Edits to an antibody Fv against a DUF952 domain-containing protein

The target is a DUF952 domain-containing protein from Alphaproteobacteria.

Target sequence: MKVHCNVVYRVFKKEEFEEFKNKELFSGNTLDKESGFIHLSTKKQIFGTITKYYLEEKDLKVVKFNTSDLKHKLKWEKSRDEDFFPHFYGILRFDWITEIL

Starting Fv, with VH and VL each numbered sequentially: VH: QVHLVQSGSELKKPGASVKVSCKASGYTFTDDDMKWVRQAPGQGLEWMGWIDTETGKPAYAQGFTGRFVFSLDTSVDTAFLEISSLKTEDTGIYYCATSATDDDDESSSFRYYLAVWGRGTLVTVSS VL: QSVLTQPPSASGTPGQSVNISCSGSSSNIGLFSVYWYQQLPGTAPKLLIYRSSFRRSGVPDRFSGSKSDTSASLAISGLRSEDEADYYCATKDLKSQDLLFGGGTKLTVL

Modelled complex:
């Protein structure tokens, strides 16, 4: 099916990214833990995510992952504005990173 | 105890094929990828790639996308490396490795934490 | 092409200390943790150090790893004859998406 996203992105605050790099695992920030999953984005959703949640933040890290590494714990679920967002029901690994924008 | 038992050494002629096996025990086979590493005689370690034991999907390192095929038989917890159209430069020791182990739960989930290695299979390609 | 550079050889006498360096780049050592493998003659590699500086269970504390910027180092203090082996650093490389091994360092204990 050609409409599948093969990649997803996560926007990190600088401090979050450095902690992820140091611990090599990321279980989510406060919002993620309250939701019960890690919030991810498609490429098209990155700008909206930054505007909504990170408007005043400096030195953000936008990080790319292959959906093949996330497997069945990656779910596409309706969120705000009736759009489907990628939600990851697991722990991200630093060695899954494929690109840092 | 996590163990990887590899098949015995092989002596082949150029143009032949070889299939190396790696039988896993002591962990759930589909919980961790199987990794393959080559070492030519007198040379260093060379990453070949890995196979997802849950899906059977291989990922080959650069330089190993042609004549090298990773596969599985999950009914007997075994991974395979097949090399076709053998060349003399394919001579070397071929290791399988896994991250599965009891000695650090968090680190055992990392792809490149190669905690357990097979003893290696020597493949000699000689005319 | 991304490479990890190690000296091809190192030597010391019993009781001395040696350091084995591993040079990389911002796309590998500068980003990802470093592993060190020991390969005794005629045997499979054995993982010594992970996450750049943590010893695997059962590895003597005379082995230590460190990392700074785009370089890593394996230090072996109190050298023993059984330390005579090949030593490899390894880390993921972002550009190739592959694990890189250093070229290896043959340690001789004289």
């Amino acid at each position: 099916m050609k409409v599948h996203c093969n990649v997803v992105y996560r926007v990190f605050k600088k401090e979050e990214f450095e902690e992820f790099k140091n611990k090599e695992l990321f279980s989510g920030n406060t919002l993620d833990k309250e939701s019960g999953f890690i919030h991810l984005s498609t490429k098209k959703q990155i700008f909206g995510t930054i505007t909504k949640y990170y408007l005043e933040e400096k030195d953000l890290k936008v990080v790319k992952f292959n959906t093949s590494d996330l497997k069945h714990k990656l779910k596409w679920e309706k969120s705000r504005d009736e759009d489907f967002f990628p939600h990851f029901y697991g722990i991200l690994r630093f060695d899954w990173i494929t690109e840092i924008l | 105890q996590v163990h990887l038992v590899q098949s015995g050494s092989e002596l082949k002629k150029p143009g032949a094929s070889v299939k190396v096996s790696c039988k896993a025990s002591g962990y759930t086979f589909t919980d961790d990828d199987m990794k393959w590493v080559r070492q030519a005689p007198g040379q260093g370690l060379e990453w070949m790639g890995w196979i997802d034991t849950e899906t059977g999907k291989p990922a080959y390192a650069q330089g190993f996308t042609g004549r090298f095929v990773f596969s599985l038989d999950t009914s007997v917890d075994t991974a395979f490396l097949e090399i076709s159209s053998l060349k003399t430069e394919d001579t070397g020791i071929y290791y399988c490795a896994t991250s599965a182990t009891d000695d650090d739960d968090e680190s055992s989930s990392f792809r490149y934490y190669l905690a357990v290695w097979g003893r290696g299979t020597l493949v000699t390609v000689s005319s | 092409q991304s490479v990890l550079t190690q000296p091809p050889s190192a030597s010391g006498t019993p009781g001395q200390s040696v350091n084995i360096s591993c040079s990389g780049s911002s796309s590998n050592i500068g980003l990802f943790s470093v592993y060190w493998y020991q390969q005794l003659p005629g045997t499979a590699p054995k993982l010594l150090i992970y996450r750049s500086s943590f010893r695997r269970s059962g590895v003597p504390d005379r082995f230590s790893g460190s990392k700074s910027d785009t370089s890593a180092s394996l230090a072996i203090s109190g050298l023993r004859s059984e330390d005579e082996a090949d030593y490899y650093c390894a880390t993921k490389d972002l550009k190739s998406q592959d694990l890189l091994f250093g070229g290896g360092t043959k340690l001789t204990v004289l």

All structures and binding effects described here are computed predictions, not measurements.

The outcome of VL L31->P + S33->T + L94->M is a large predicted loss of binding. VL L31 packs against target F94 and I100, whereas proline only grazes target K21 and F94, probably leaving this hydrophobic patch poorly covered. VL T33 keeps the hydrogen bond to target E24, and VL M94 shifts from target I97 toward E99 and I100.

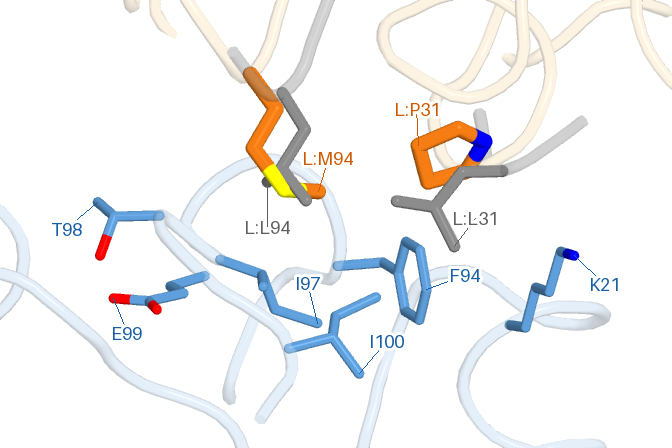
VL L31->P and L94->M near target F94, I97 and I100, with old side chains gray, new ones orange and target residues blue. In every panel, a dashed line is a polar contact in that particular model; the text follows the consensus of the predictions, so the two can differ.

With the parent sequence as the baseline, VH K57->E + VL F54->E + VL D98->S raises predicted affinity. None of these positions touches the target steadily before or after, so the contacts do not explain the gain. This mutant becomes the parent sequence.

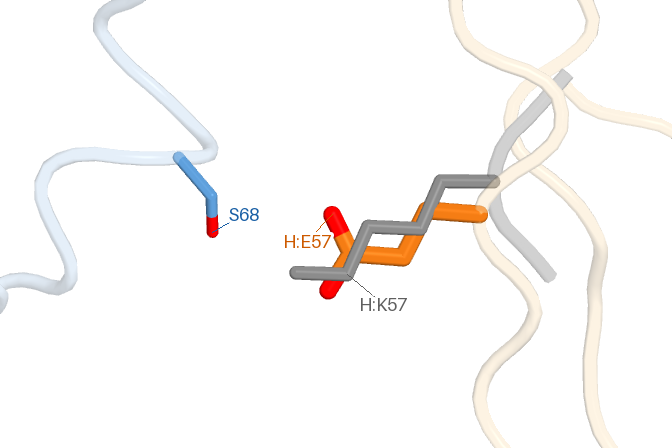
VH K57->E with target S68.

Following VH E57->Q + S109->E + R111->N, the binder is expected to bind much less tightly. VH R111 in CDR-H3 forms a salt bridge with target D69, which neutral asparagine trades for a hydrogen bond to target R93. VH E109 adds packing on target L25 and R93, apparently too little to compensate. VH Q57 stays off the target.

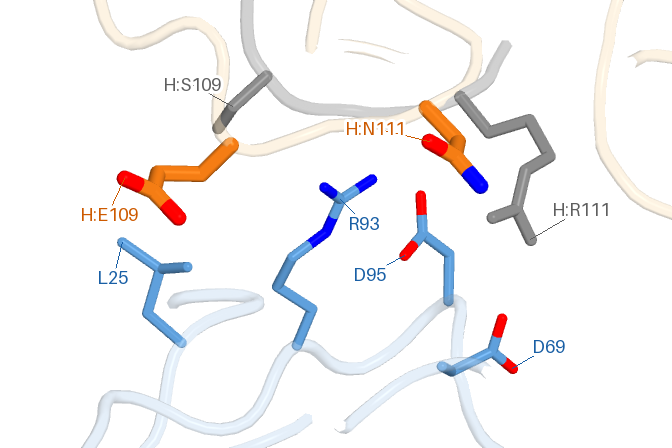
VH R111->N and S109->E near target L25, D69, R93 and D95.

VH F110->H + VL F32->I + VL S33->K may render the binder less potent in the model. The smaller, more polar VH H110 hydrogen-bonds to target R93 but gives up phenylalanine's packing on target E24 and L25, a plausible cost. VL I32 still meets target F94, while VL K33 moves its hydrogen bond from target E24 to the N22 backbone.

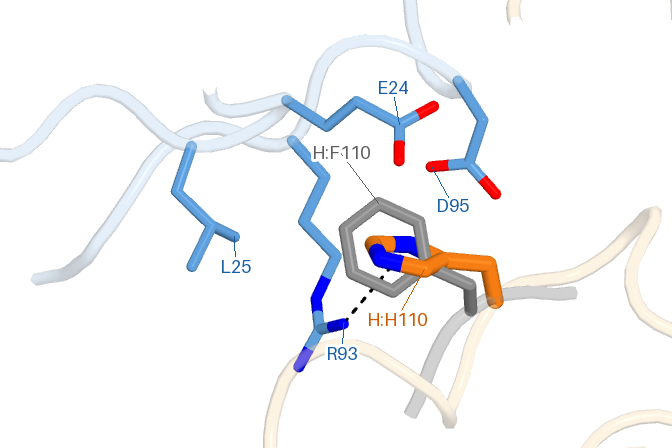
VH F110->H near target E24, L25, R93 and D95.

Next evaluated is VH S109->N + VL F32->M + VL Q97->V, and the result is a much looser predicted binder. VL V97 still packs on target T98 but loses glutamine's hydrogen bond to its backbone. VH N109 binds target R93 through a backbone hydrogen bond, and VL M32 covers target F94 and D95. These modest changes do not readily explain so large a loss.

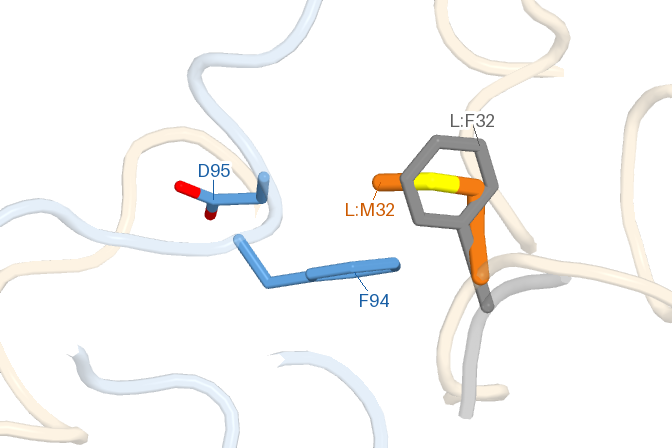
VL F32->M near target F94 and D95.

For this binder, VL G30->F + L31->V + R51->D greatly hinders predicted binding, and no reliable complex is modelled. In the parent sequence, VL G30 makes a backbone hydrogen bond to target K21, and VL R51 in CDR-L2 binds the target N22 backbone and pairs with E24. Aspartate may repel that glutamate, while the CDR-L1 edits may disturb the fit around target K21 and F94.

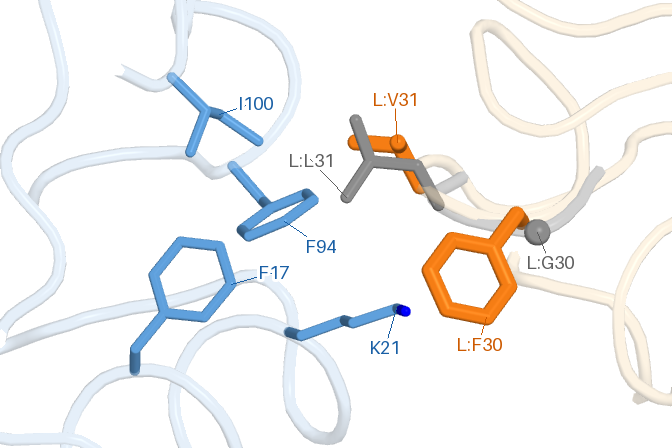
VL G30->F and L31->V with target F17, K21, F94 and I100.

The outcome of VH E106->G + VL K92->R + VL Q97->A is a steep fall in computed binding. VL R92 in CDR-L3 retains lysine's hydrogen bonds to the target D95 and I97 backbone but loses its packing on D95. VL A97 lets go of target T98, and VH G106 drops a faint contact with target R93. Several small losses may be adding up.

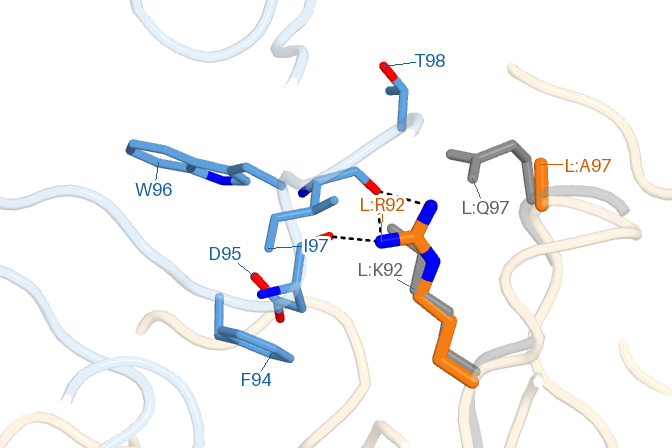
VL K92->R and Q97->A near target D95, I97 and T98.

Against the parent sequence, VH E57->N + VH R111->N + VL R51->H sharply lowers predicted affinity. The pose shifts, and the salt bridges from both arginines, to target D69 and E24, disappear. VH N111 hydrogen-bonds to target D69 and VL H51 to target R93, probably weak substitutes for charge pairs. VH N57 makes no steady contact.

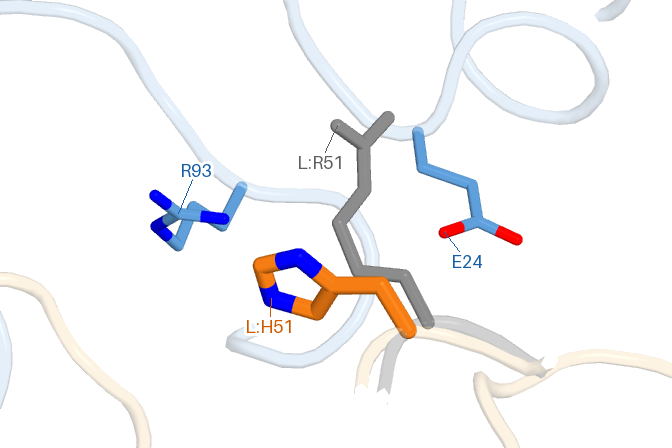
VL R51->H with target E24 and R93, the old binder overlaid on the new pose.

Following VH E54->D + E106->W + R111->N, binding is predicted to be far weaker. VH E54 in CDR-H2 pairs with target K71, which the shorter aspartate seems unable to reach, and VH N111 has no steady contact. VH W106 lands on target E24 and L25 while VH F110 loses E24, suggesting that the rings compete for one surface.

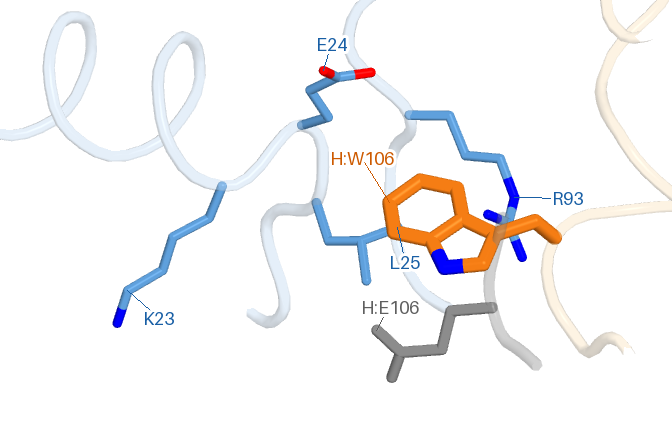
VH E106->W near target K23, E24, L25 and R93.

VH S109->N + VL L31->Y + VL R51->M may render the binder far less potent, according to the prediction. VL Y31 extends the hydrophobic contact to target F17. However, VL M51 merely packs on target E24, without arginine's salt bridge or hydrogen bond, and VH N109 no longer hydrogen-bonds to target R93. The polar losses appear to outweigh the added packing.

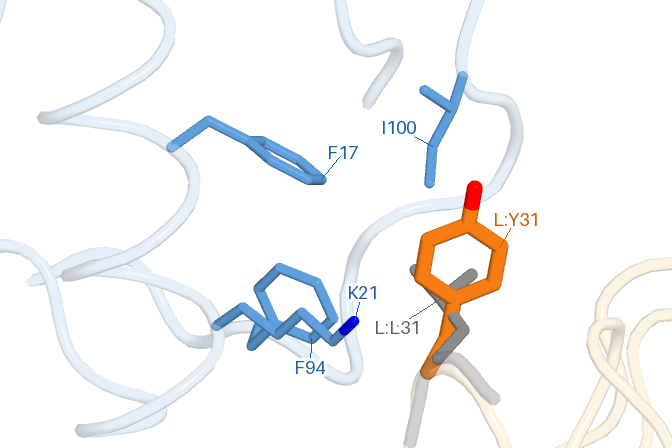
VL L31->Y near target F17, K21, F94 and I100.

When VH E54->G + F110->L + Y112->F is evaluated, the resulting binder is predicted to be looser. Glycine removes a salt bridge to target K71, and VH L110 leaves target E24 and L25, only brushing D95. VH F112 loses tyrosine's packing on target D95, so the hydroxyl may help position that ring.

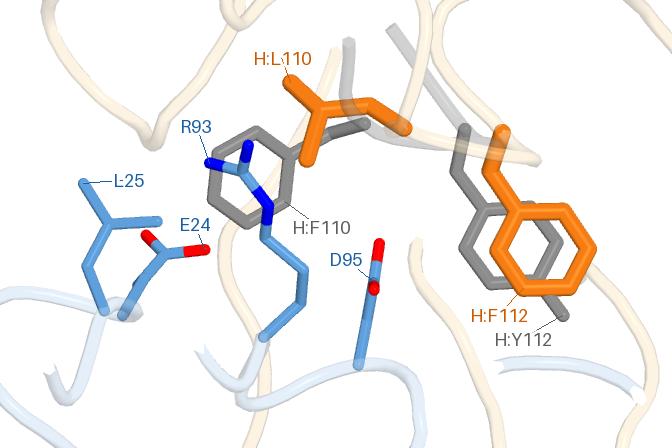
VH F110->L and Y112->F near target E24, L25 and D95.

For this binder, VH D52->E + VH F110->L + VL G30->Q strongly hinders modelled binding. VH E52 keeps the salt bridge to target K71, and VL Q30 keeps the backbone hydrogen bond to target K21. VH L110 again makes only glancing contacts, and VL R51 loses its pairing with target E24, making that region the likelier source of the loss.

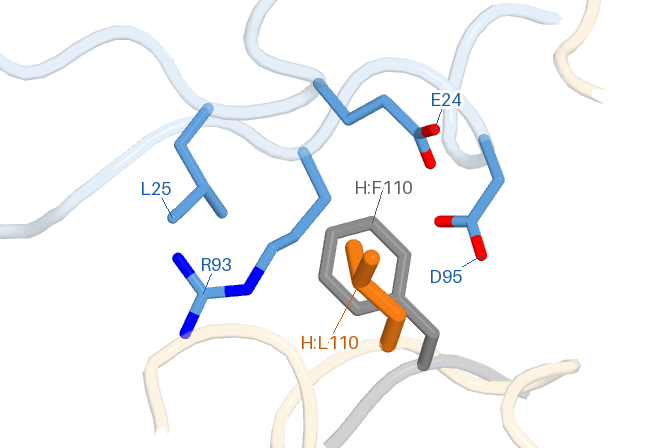
VH F110->L near target E24, L25, R93 and D95.

The outcome of VH E54->W + F110->W + Y112->N is a large predicted loss of binding. VH W110 preserves packing on target E24 and L25, although VL R51 loses its hydrogen bond to the nearby target N22. Uncharged VH W54 only skims target K71, and the small VH N112 scarcely reaches target D95. Keeping a ring on target L25 is apparently not enough.

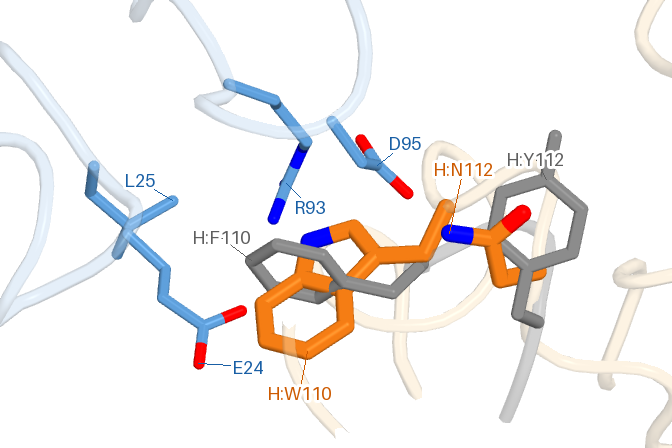
VH F110->W and Y112->N near target E24, L25, R93 and D95.

With the parent sequence as the baseline, VL G30->R + L31->R + F32->I greatly lowers predicted affinity, leaving no trustworthy pose. These CDR-L1 positions previously lay against target K21, F94 and I100. Two arginines plausibly suit neither the positive lysine nor the hydrophobic patch beside it.

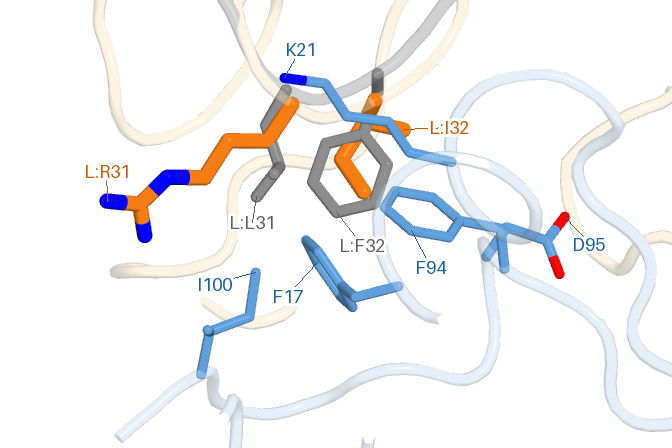
VL L31->R and F32->I with target K21, F94 and I100.

Following VH D33->E + VH T101->S + VL Q97->N, the binder is expected to bind more tightly. VH S109 gains a backbone hydrogen bond to target R93, but the edited residues offer no clear explanation. VH E33 approaches the like-charged target D69, VH S101 remains out of contact, and VL N97 trades its predecessor's hold on target T98 for light contact with I97 and T98. This mutant becomes the parent sequence.

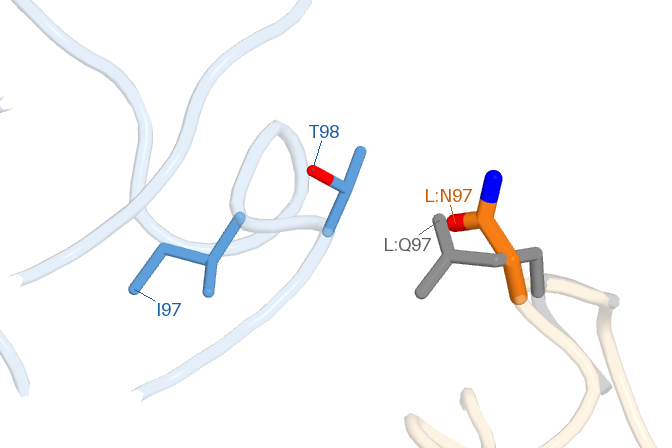
VL Q97->N near target I97 and T98.

VH R111->Q + VH Y112->H + VL L31->F may render the binder less potent in the model. VL F31 spreads across target F17, F94, I97 and I100, although VL L94 loses I100. VH Q111 abandons target D69 and D95 for hydrogen bonds to K23 and E24, and VH H112 leaves target D95. Extra CDR-L1 packing again seems unable to offset a lost salt bridge.

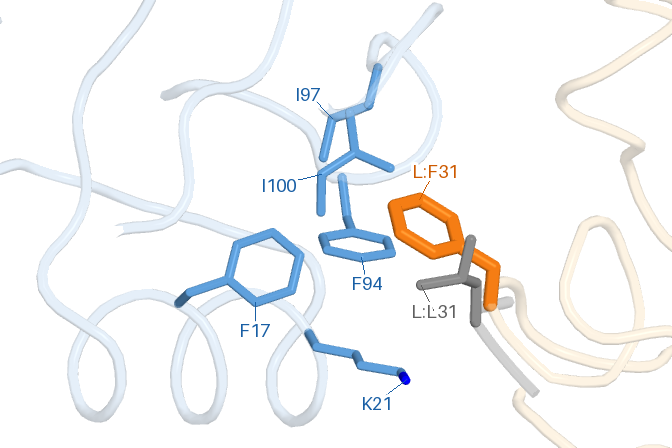
VL L31->F near target F17, F94, I97 and I100.

Next evaluated is VH F110->S + VH R111->E + VL S33->T, which gives a far looser predicted binder. VH E111 places a negative charge beside target D69, likely turning attraction into repulsion. VH S110 exchanges packing on target E24 and L25 for a hydrogen bond to D95, and VL T33 no longer hydrogen-bonds to target E24. VH E33 replaces VH D52 as a partner of target K71.

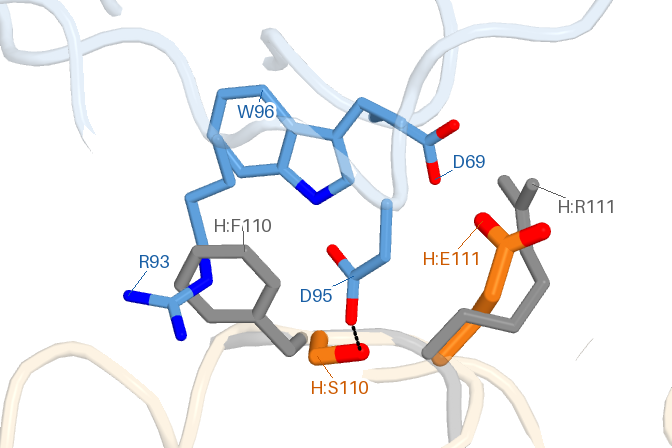
VH F110->S and R111->E with target D69, R93 and D95, the old binder overlaid on the new pose.

For this binder, VH F110->Q + VL K92->R + VL L94->A severely hinders predicted binding, and the model finds no dependable pose. The edits remove the ring on target E24 and L25, shorten the leucine spanning target I97 to I100, and enlarge the lysine at target D95. Losing two hydrophobic contacts together is a plausible cause.

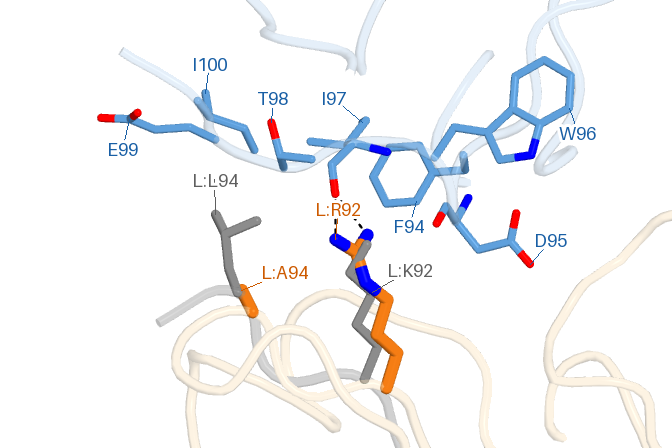
VL K92->R and L94->A with target D95, I97, T98 and I100.

The best design combines VH D33->E + K57->E + T101->S with VL F54->E + Q97->N + D98->S. It has a confidently modelled interface and is predicted to bind far better than the starting Fv.

Final sequence: VH: QVHLVQSGSELKKPGASVKVSCKASGYTFTDDEMKWVRQAPGQGLEWMGWIDTETGEPAYAQGFTGRFVFSLDTSVDTAFLEISSLKTEDTGIYYCATSASDDDDESSSFRYYLAVWGRGTLVTVSS VL: QSVLTQPPSASGTPGQSVNISCSGSSSNIGLFSVYWYQQLPGTAPKLLIYRSSERRSGVPDRFSGSKSDTSASLAISGLRSEDEADYYCATKDLKSNSLLFGGGTKLTVL

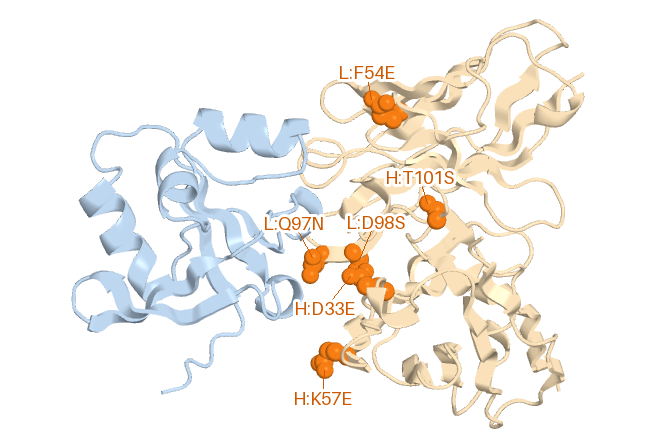
The final complex, with the target pale blue, the binder pale orange and side chains that differ from the start as orange spheres.

Because every mutant combines several edits, individual preferences remain inferences. The predictions favor complementary charges: arginine at VH 111 for target D69, arginine at VL 51 for target E24, and VH D52 and E54 for target K71. They favor phenylalanine at VH 110 on target E24 and L25, tyrosine at VH 112 on target D95, and hydrophobic VL L31, F32 and L94 over target F94 and I97 to I100. Hydrogen bonds complete the interface, from VL G30 to target K21, VL S33 to target E24, VL K92 to the target D95 and I97 backbone, and VH S109 to target R93.

The predictions disfavor neutralizing or reversing either arginine, shortening or neutralizing VH E54, replacing VH F110, and adding positive charge at VL 30 and 31. Larger rings at VL 31 or VH 106 add contacts without rescuing their mutants. Both predicted gains leave the core residues intact and edit positions at the edge of the interface or outside it.